# Reading a minibinder's interface with a blue copper domain protein

The target is a blue (type 1) copper domain-containing protein from an Acidimicrobiales bacterium.

Target sequence: MGIAVAVALLVGASACGDDDGDEAADTSATSTTAEATTTTLGVTTVEVVARDYTFDGVPETVAAGSTISITTEDGGEPHEFVAARLPDGETRSVDELIALPEAEFGALFADEEGTLVTIALPGTTDTPGPVVGDGTLTLPGRYLYLCTFPQGTTVEDVQNATGPLQGEDPHYTLGMFGELTVEEVGSGG

Starting binder sequence: NKYFIYNLQYRSIAYLLLRQLDPEVGKKVAKEYAEKLEKEEDEEKKNEIWQEMIKKLKEKLEEQQ

Here is the predicted structure of the unmutated complex.
Amino acid sequence: MGIAVAVALLVGASACGDDDGDEAADTSATSTTAEATTTTLGVTTVEVVARDYTFDGVPETVAAGSTISITTEDGGEPHEFVAARLPDGETRSVDELIALPEAEFGALFADEEGTLVTIALPGTTDTPGPVVGDGTLTLPGRYLYLCTFPQGTTVEDVQNATGPLQGEDPHYTLGMFGELTVEEVGSGG
Amino acid sequence: NKYFIYNLQYRSIAYLLLRQLDPEVGKKVAKEYAEKLEKEEDEEKKNEIWQEMIKKLKEKLEEQQ
Repeated sequence: MGIAVAVALLVGASACGDDDGDEAADTSATSTTAEATTTTLGVTTVEVVARDYTFDGVPETVAAGSTISITTEDGGEPHEFVAARLPDGETRSVDELIALPEAEFGALFADEEGTLVTIALPGTTDTPGPVVGDGTLTLPGRYLYLCTFPQGTTVEDVQNATGPLQGEDPHYTLGMFGELTVEEVGSGG
Repeated sequence: NKYFIYNLQYRSIAYLLLRQLDPEVGKKVAKEYAEKLEKEEDEEKKNEIWQEMIKKLKEKLEEQQ
């Protein structure tokens, strides 16, 4: 059916301004240390660094509701972070998935609600804003992430694009891909 | 269908442009084209809609300057 990019793209659902300033008492639990805080399943901002041709800083698992903030290293090529939610029951490795024939590979991105896209030019950090999708990984599941830009893409190519970016060797074929699991917060019980 | 990949690239480019616009202007453009994209099933035709959106976004950016 019509899984429109538009629905996932333009409903800026980040506008929940409902905050609880509830920071009163201390919960001095224990003596701990290394912060066994809930960072493994707590909602957070994932700070990804994109370089030619890899992503650094993507954890194996994040809580649903976490957001992606991408910084692209200065001096290199522009990069996007595309994360596509894989169908439940998909068992192929991400190495196998990126080697699929073009038509089957492209179909992995057909579920627009399950696909997150963001981008940063070299030397910049891009954080989702109020107009486009809020950069949130909302749906639990297994995700393939990658950059689709061809090797040699320049800032000018991106800024002046009037058609598909031309070139060979999409960045994911050079190793710029990975896998991420998104889990519901508090689903341990 | 190679147009899925091209459409992802355009989505990234549109995001860059939208972040530079006044939010109210950007939301209006984004809503207009989201409705057009939602009605379209053909990835090649979606590609044309994305190109139109990018052109419109660039026009709005020029108006802000």

Every structure and binding outcome here is a computed prediction, not a measurement.

## The first helix and its target contacts

Does the binder gain or lose affinity with leucine in place of its Tyr6?

Prediction: It loses affinity, so the starting design remains the running best. Both side chains rest against target Pro164, but nearby binder Gln9 loses its hydrogen bond to the backbone of target Leu165. Tyrosine may help seat the first helix against this loop.

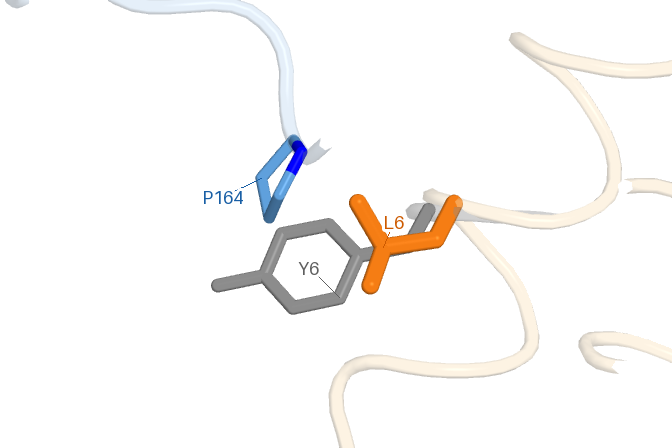
Leucine (orange) in place of binder Tyr6 (gray), beside target Pro164 (blue). In every panel, a dashed line is a polar contact in that particular model; some don't hold up in repeat predictions, and the text doesn't count them.

Is the mutant with threonine in place of Ile5 and glutamine in place of Leu37 an improvement?

Prediction: No, a large regression. Binder Ile5 packs against target Phe105, Phe109 and Thr148, whereas the smaller, polar threonine only grazes Thr148. Leu37, in the binder's second helix, has little contact to lose. Lost hydrophobic packing at position 5 is the likelier cause, though the substitutions are not tested separately.

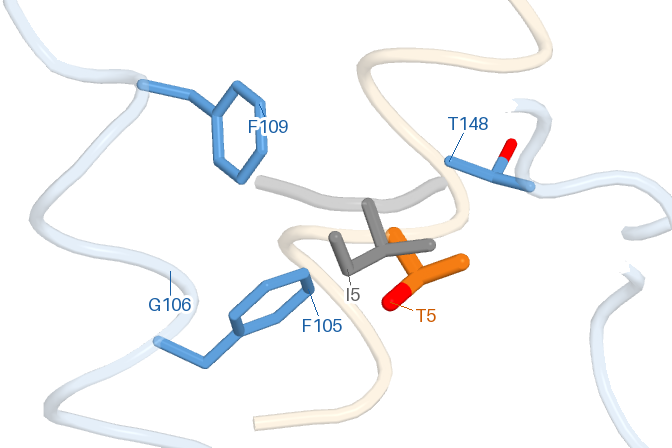
Threonine in place of binder Ile5, with target Phe105, Phe109 and Thr148.

Where does a mutant with phenylalanine in place of Ser12 and tryptophan in place of Tyr33 stand relative to the running best?

Prediction: Far behind, with no reliable bound arrangement. Binder Ser12 hydrogen-bonds to target Glu80 and touches target Ile119, while binder Tyr33 makes no lasting contact. An aromatic ring at position 12 would forfeit that bond and may crowd the target's strands, although the tryptophan could also contribute.

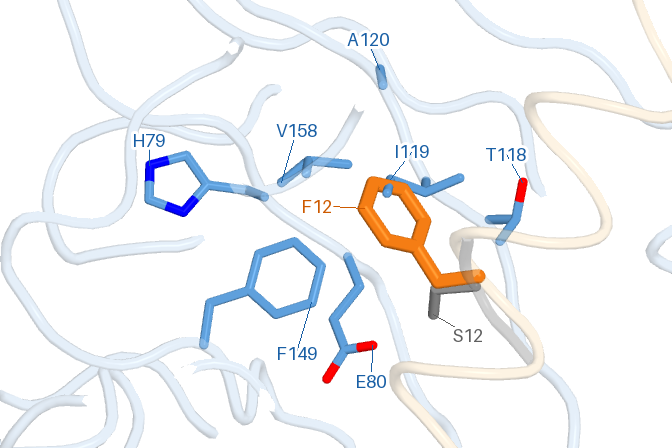
Phenylalanine in place of binder Ser12, overlaid on the earlier pose, with target Glu80, Ile119 and Phe149.

In the model, do isoleucine in place of Gln9 and aspartate in place of Ile54 tighten or loosen the complex?

Prediction: They loosen it greatly, and the binder cannot be placed with confidence. Binder Gln9 hydrogen-bonds to the backbone of target Thr148 and Leu165, which isoleucine's side chain cannot do. Aspartate adds a charge where the third helix brushes target Ala161. Either change could be responsible.

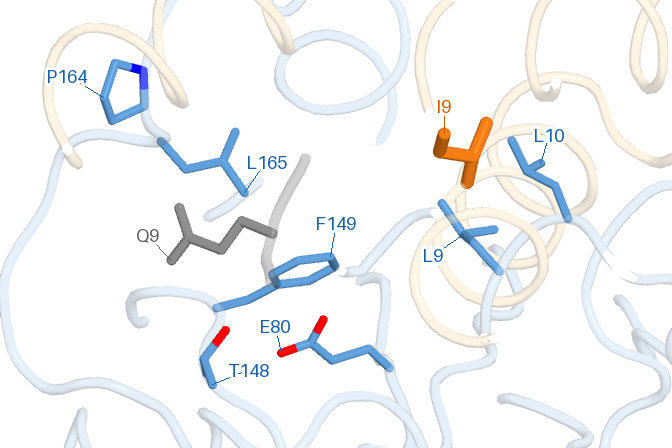
Isoleucine in place of binder Gln9, overlaid on the earlier pose, with target Thr148, Phe149 and Leu165.

## The target's Asp126 loop, strands and Gly106 helix

Does the binder bind better with arginine in place of Tyr15 and histidine in place of Lys46?

Prediction: Yes, better, and both substitutions are carried forward. Binder Tyr15 lies against target Leu9, Val117 and Val132. Arginine reaches target Thr118, Ile119 and Val132, adding a salt bridge to Asp126 and a hydrogen bond to the Gly133 backbone. Histidine, in the third helix, gives up a salt bridge to target Glu112. Arginine's new bonds plausibly outweigh that loss, but the gain belongs to the pair.

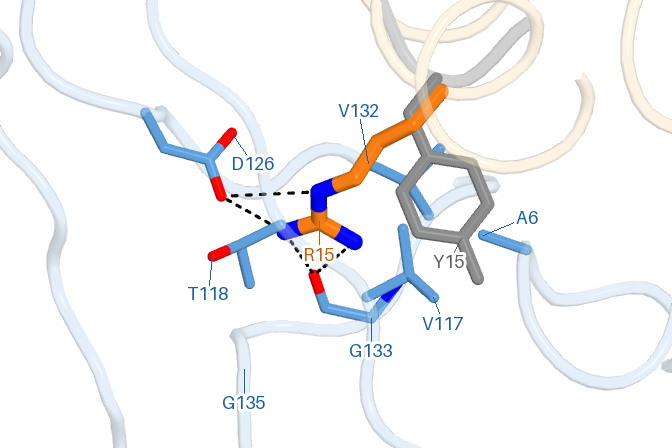
Arginine in place of binder Tyr15, with target Asp126, Val132 and Gly133.

Is affinity gained or lost with serine in place of Phe4 and isoleucine in place of Tyr10?

Prediction: It is lost. Binder Phe4 covers target Gly106, Ala107 and Ala110, whereas serine makes no persistent contact. Isoleucine keeps Tyr10's contact with target Gly163 but misses Pro164. Both substitutions reduce packing, so either may account for the decline.

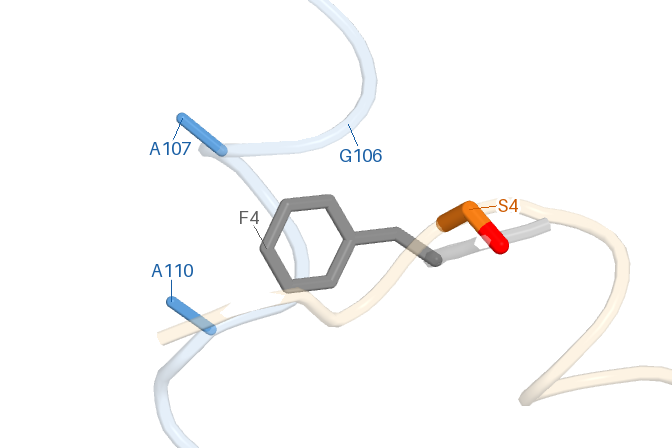
Serine in place of binder Phe4, with target Gly106, Ala107 and Ala110.

Do leucine in place of Ser12 and tryptophan in place of Leu18 improve binding?

Prediction: No, they bring a large regression, and no dependable complex emerges. Leucine cannot reproduce serine's hydrogen bond to target Glu80. Tryptophan may also be too bulky where binder Leu18 meets target Leu9, Val131 and Val132.

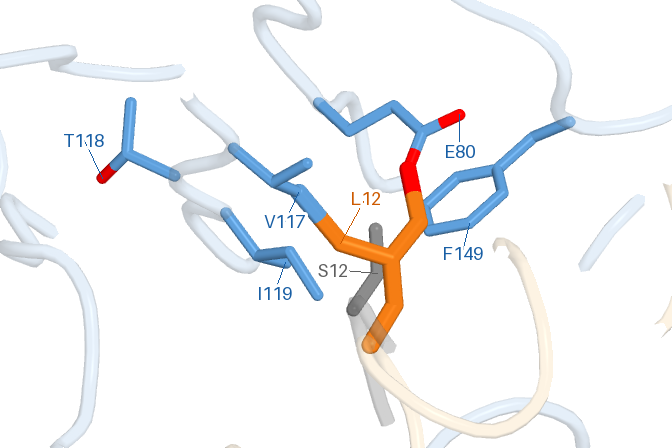
Leucine in place of binder Ser12, with target Glu80, Ile119 and Phe149.

Where does asparagine in place of Arg19 put the binder relative to the running best?

Prediction: Ahead, making this mutant the running best. Arginine forms a salt bridge with target Asp126; asparagine instead rests on target Pro128 and hydrogen-bonds to the Gly129 backbone. With binder Arg15 already pairing with Asp126, a short amide that engages another part of the loop may be worth more than a second positive charge.

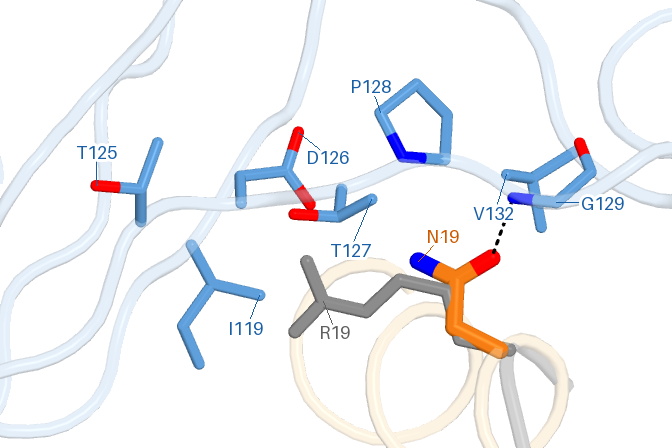
Asparagine in place of binder Arg19, with target Asp126, Pro128 and Gly129.

Is the modelled complex tighter or looser with asparagine in place of Arg15 and threonine in place of Lys58?

Prediction: Looser, and the binder shifts. Asparagine finds the backbone of target Thr127 and Gly129 but surrenders arginine's salt bridge and its packing on the strand. In the third helix, Lys58 hydrogen-bonds to the backbone of target Gln159, Asn160 and Ala161, while threonine scarcely reaches Gln159. Length and positive charge may matter at either site.

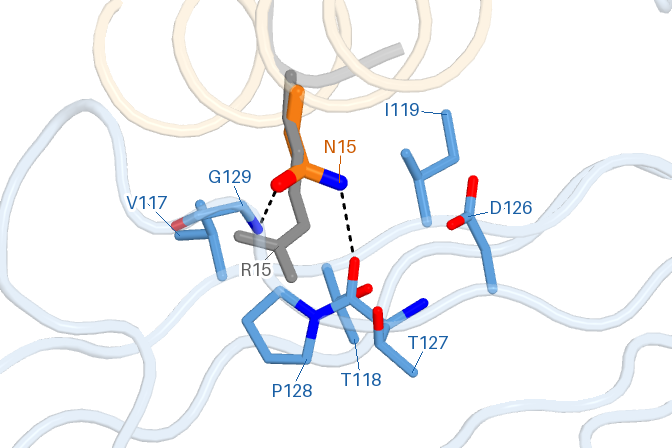
Asparagine in place of binder Arg15, with target Asp126, Thr127 and Gly129.

Does the binder bind better with valine in place of Glu38?

Prediction: No, about the same, and the substitution is not kept. Glu38, in the binder's second helix, only skims target Ile3 and Ala4, and valine has no stable contact. The position appears peripheral, despite some contact changes elsewhere.

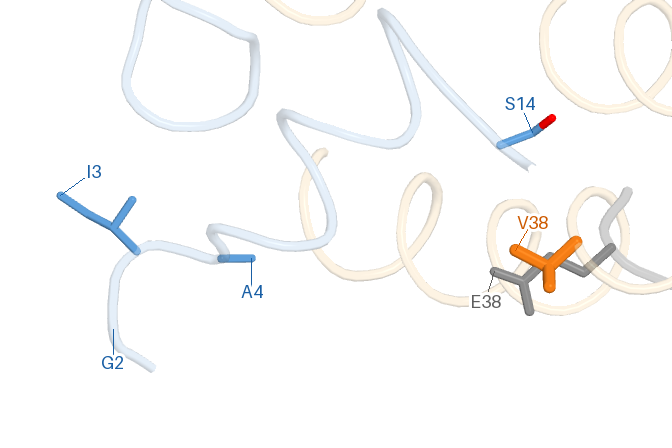
Valine in place of binder Glu38, with target Ile3 and Ala4.

Does the mutant with alanine in place of Phe4 and valine in place of Ala30 gain or lose affinity?

Prediction: It gains affinity and becomes the running best. Alanine retains only Phe4's contact with target Gly106. Valine, in the second helix, lightly touches target Leu10 and Val131 instead of Ala6, and binder Ser12 picks up packing against target Phe149. These contacts do not clearly explain the gain, and neither substitution can be credited alone.

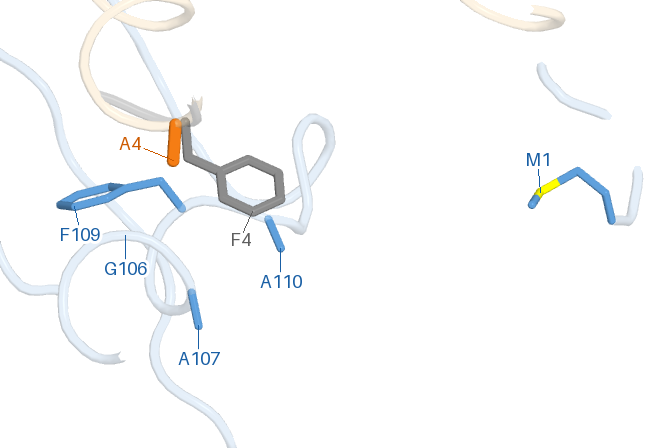
Alanine in place of binder Phe4, with target Gly106, Ala107 and Ala110.

Is phenylalanine in place of Asn19 an improvement?

Prediction: No, a regression. The ring lies against target Thr127, giving up asparagine's contact with Pro128 and its hydrogen bond to the Gly129 backbone. This target loop seems to reward a well-placed polar group more than hydrophobic bulk.

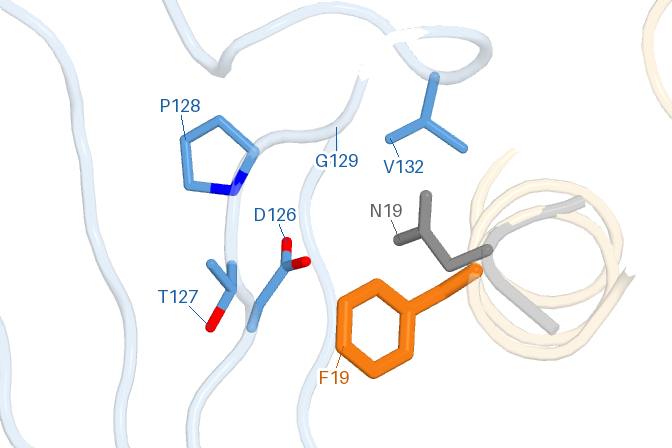
Phenylalanine in place of binder Asn19, with target Thr127, Pro128 and Gly129.

## The strands around target Glu80

Where does a mutant with asparagine in place of Ser12 and leucine in place of Gln51 stand against the running best?

Prediction: Behind it. Asparagine keeps the hydrogen bond to target Glu80 and adds one to the Thr118 backbone, but no longer touches Phe149. Leucine preserves Gln51's packing on target Thr162 and Gly163, while binder Lys55 and Lys58 lose theirs on Thr162. Either substitution may disturb the fit enough to outweigh the added bond.

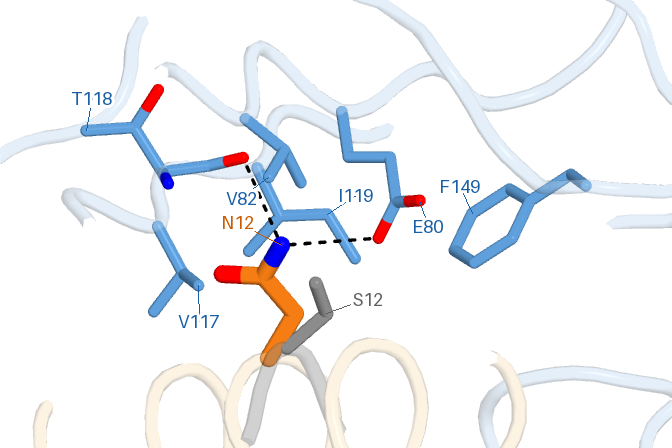
Asparagine in place of binder Ser12, with target Glu80, Thr118 and Phe149.

In the model, does glutamate in place of Ser12 tighten or loosen the complex?

Prediction: It loosens it sharply, leaving the binder's placement uncertain. Here position 12 changes alone. Serine fits against target Ile119 and Phe149 while bonding to Glu80; glutamate probably both crowds that space and repels the target's carboxylate.

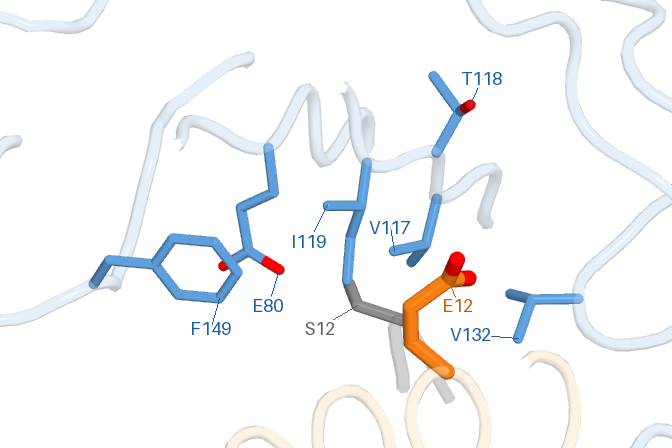
Glutamate in place of binder Ser12, with target Glu80, Ile119 and Phe149.

Does the binder bind better with leucine in place of Ser12 and isoleucine in place of Leu37?

Prediction: No, far worse. Leucine at position 12 presses on target Glu80, Val117 and Thr118 without serine's hydrogen bond. The binder moves, and target Thr148 loses its packing with binder Ile5 and its hydrogen bonds with binder Gln9. Position 37 has no regular target contact before or after, which suggests that bulk at position 12 displaces the helix.

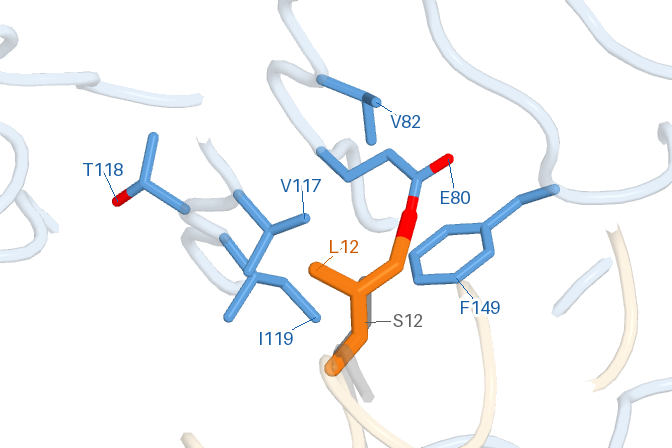
Leucine in place of binder Ser12, with target Glu80, Val117 and Thr118.

## The loops flanking the strands

Is affinity gained or lost with leucine in place of Ile13 and glutamate in place of Lys58?

Prediction: Much affinity is lost, even though leucine packs more closely than Ile13 on target Val158 and Ala161. Binder Lys58 donates hydrogen bonds to the backbone of target Gln159 and Ala161, whereas glutamate makes only glancing contact. Carbonyl oxygens at the end of a helix generally favor positive charge, so the charge reversal is the likelier cause, though it is not isolated.

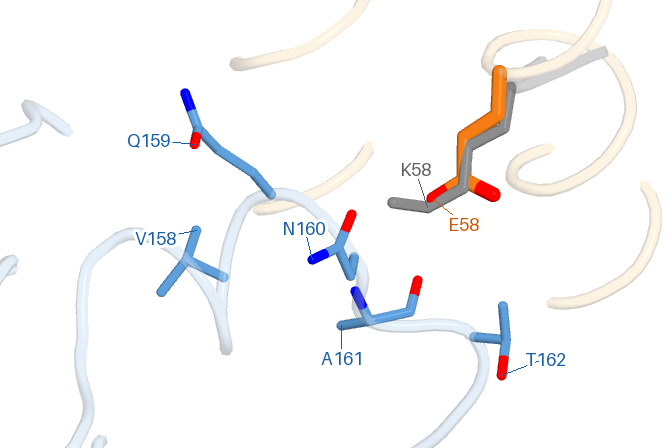
Glutamate in place of binder Lys58, with target Gln159, Asn160, Ala161 and Thr162.

Is the mutant with phenylalanine in place of Tyr6 and arginine in place of Asn19 an improvement?

Prediction: No, a regression. Phenylalanine still rests on target Pro164. Arginine regains the salt bridge to target Asp126 at the expense of the Pro128 and Gly129 contacts, and binder Ser12 loses touch with target Phe149. This agrees with the earlier preference for asparagine, although removing tyrosine's hydroxyl may also count.

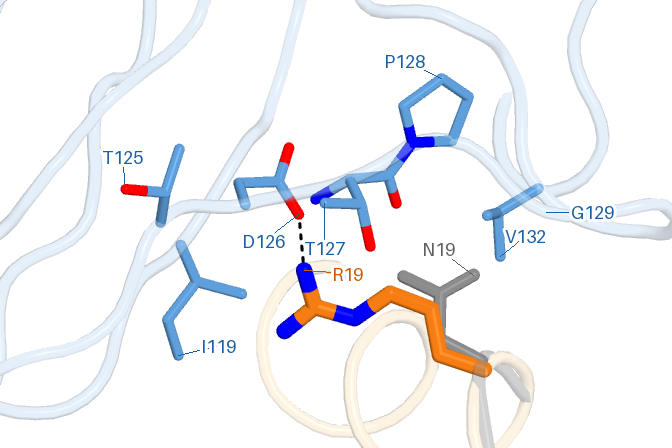
Arginine in place of binder Asn19, with target Asp126, Pro128 and Gly129.

## The whole interface

The overall best design carries Ala4, Arg15, Asn19, Val30 and His46. It is predicted to bind far better than the starting design, and its interface is modelled with confidence.

Final binder sequence: NKYAIYNLQYRSIARLLLNQLDPEVGKKVVKEYAEKLEKEEDEEKHNEIWQEMIKKLKEKLEEQQ

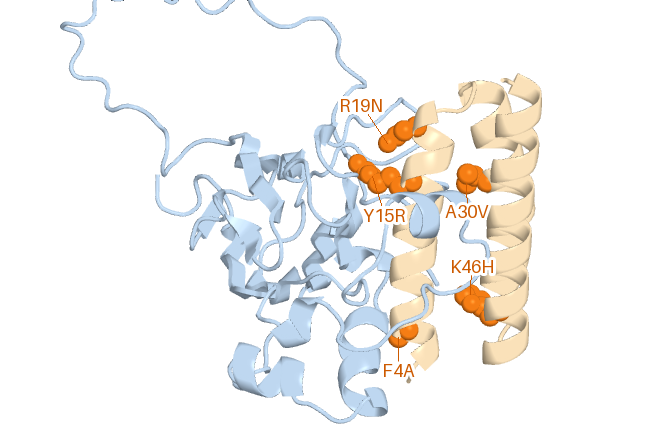
The final complex, with the target pale blue, the binder pale orange and the side chains that differ from the start as orange spheres.

The predictions favor a binder whose first helix carries most of the interface. Hydrophobic Ile5 and Leu8 meet the patch around target Phe109, Leu16 and Leu18 cover other nonpolar target residues, and tyrosines at positions 6 and 10 lie against target Pro164. Position 4 needs no aromatic ring, at least when alanine there accompanies valine at position 30.

The favored polar side chains each have the reach to meet a particular partner: glutamine at 9 for the backbone of target Thr148 and Leu165, a small serine at 12 for target Glu80, arginine at 15 for target Asp126, and asparagine at 19 for the backbone of target Gly129. From the third helix, lysine at 58 engages the backbone of target Gln159 and Ala161.

Above all, the predictions argue against a larger or acidic side chain at binder position 12. They also disfavor leucine at 6 and arginine or phenylalanine at 19. Less certainly, because the evidence comes from paired substitutions, they warn against a small polar residue at 5, losing the amide at 9, and giving up the long, positive side chains at 15 and 58.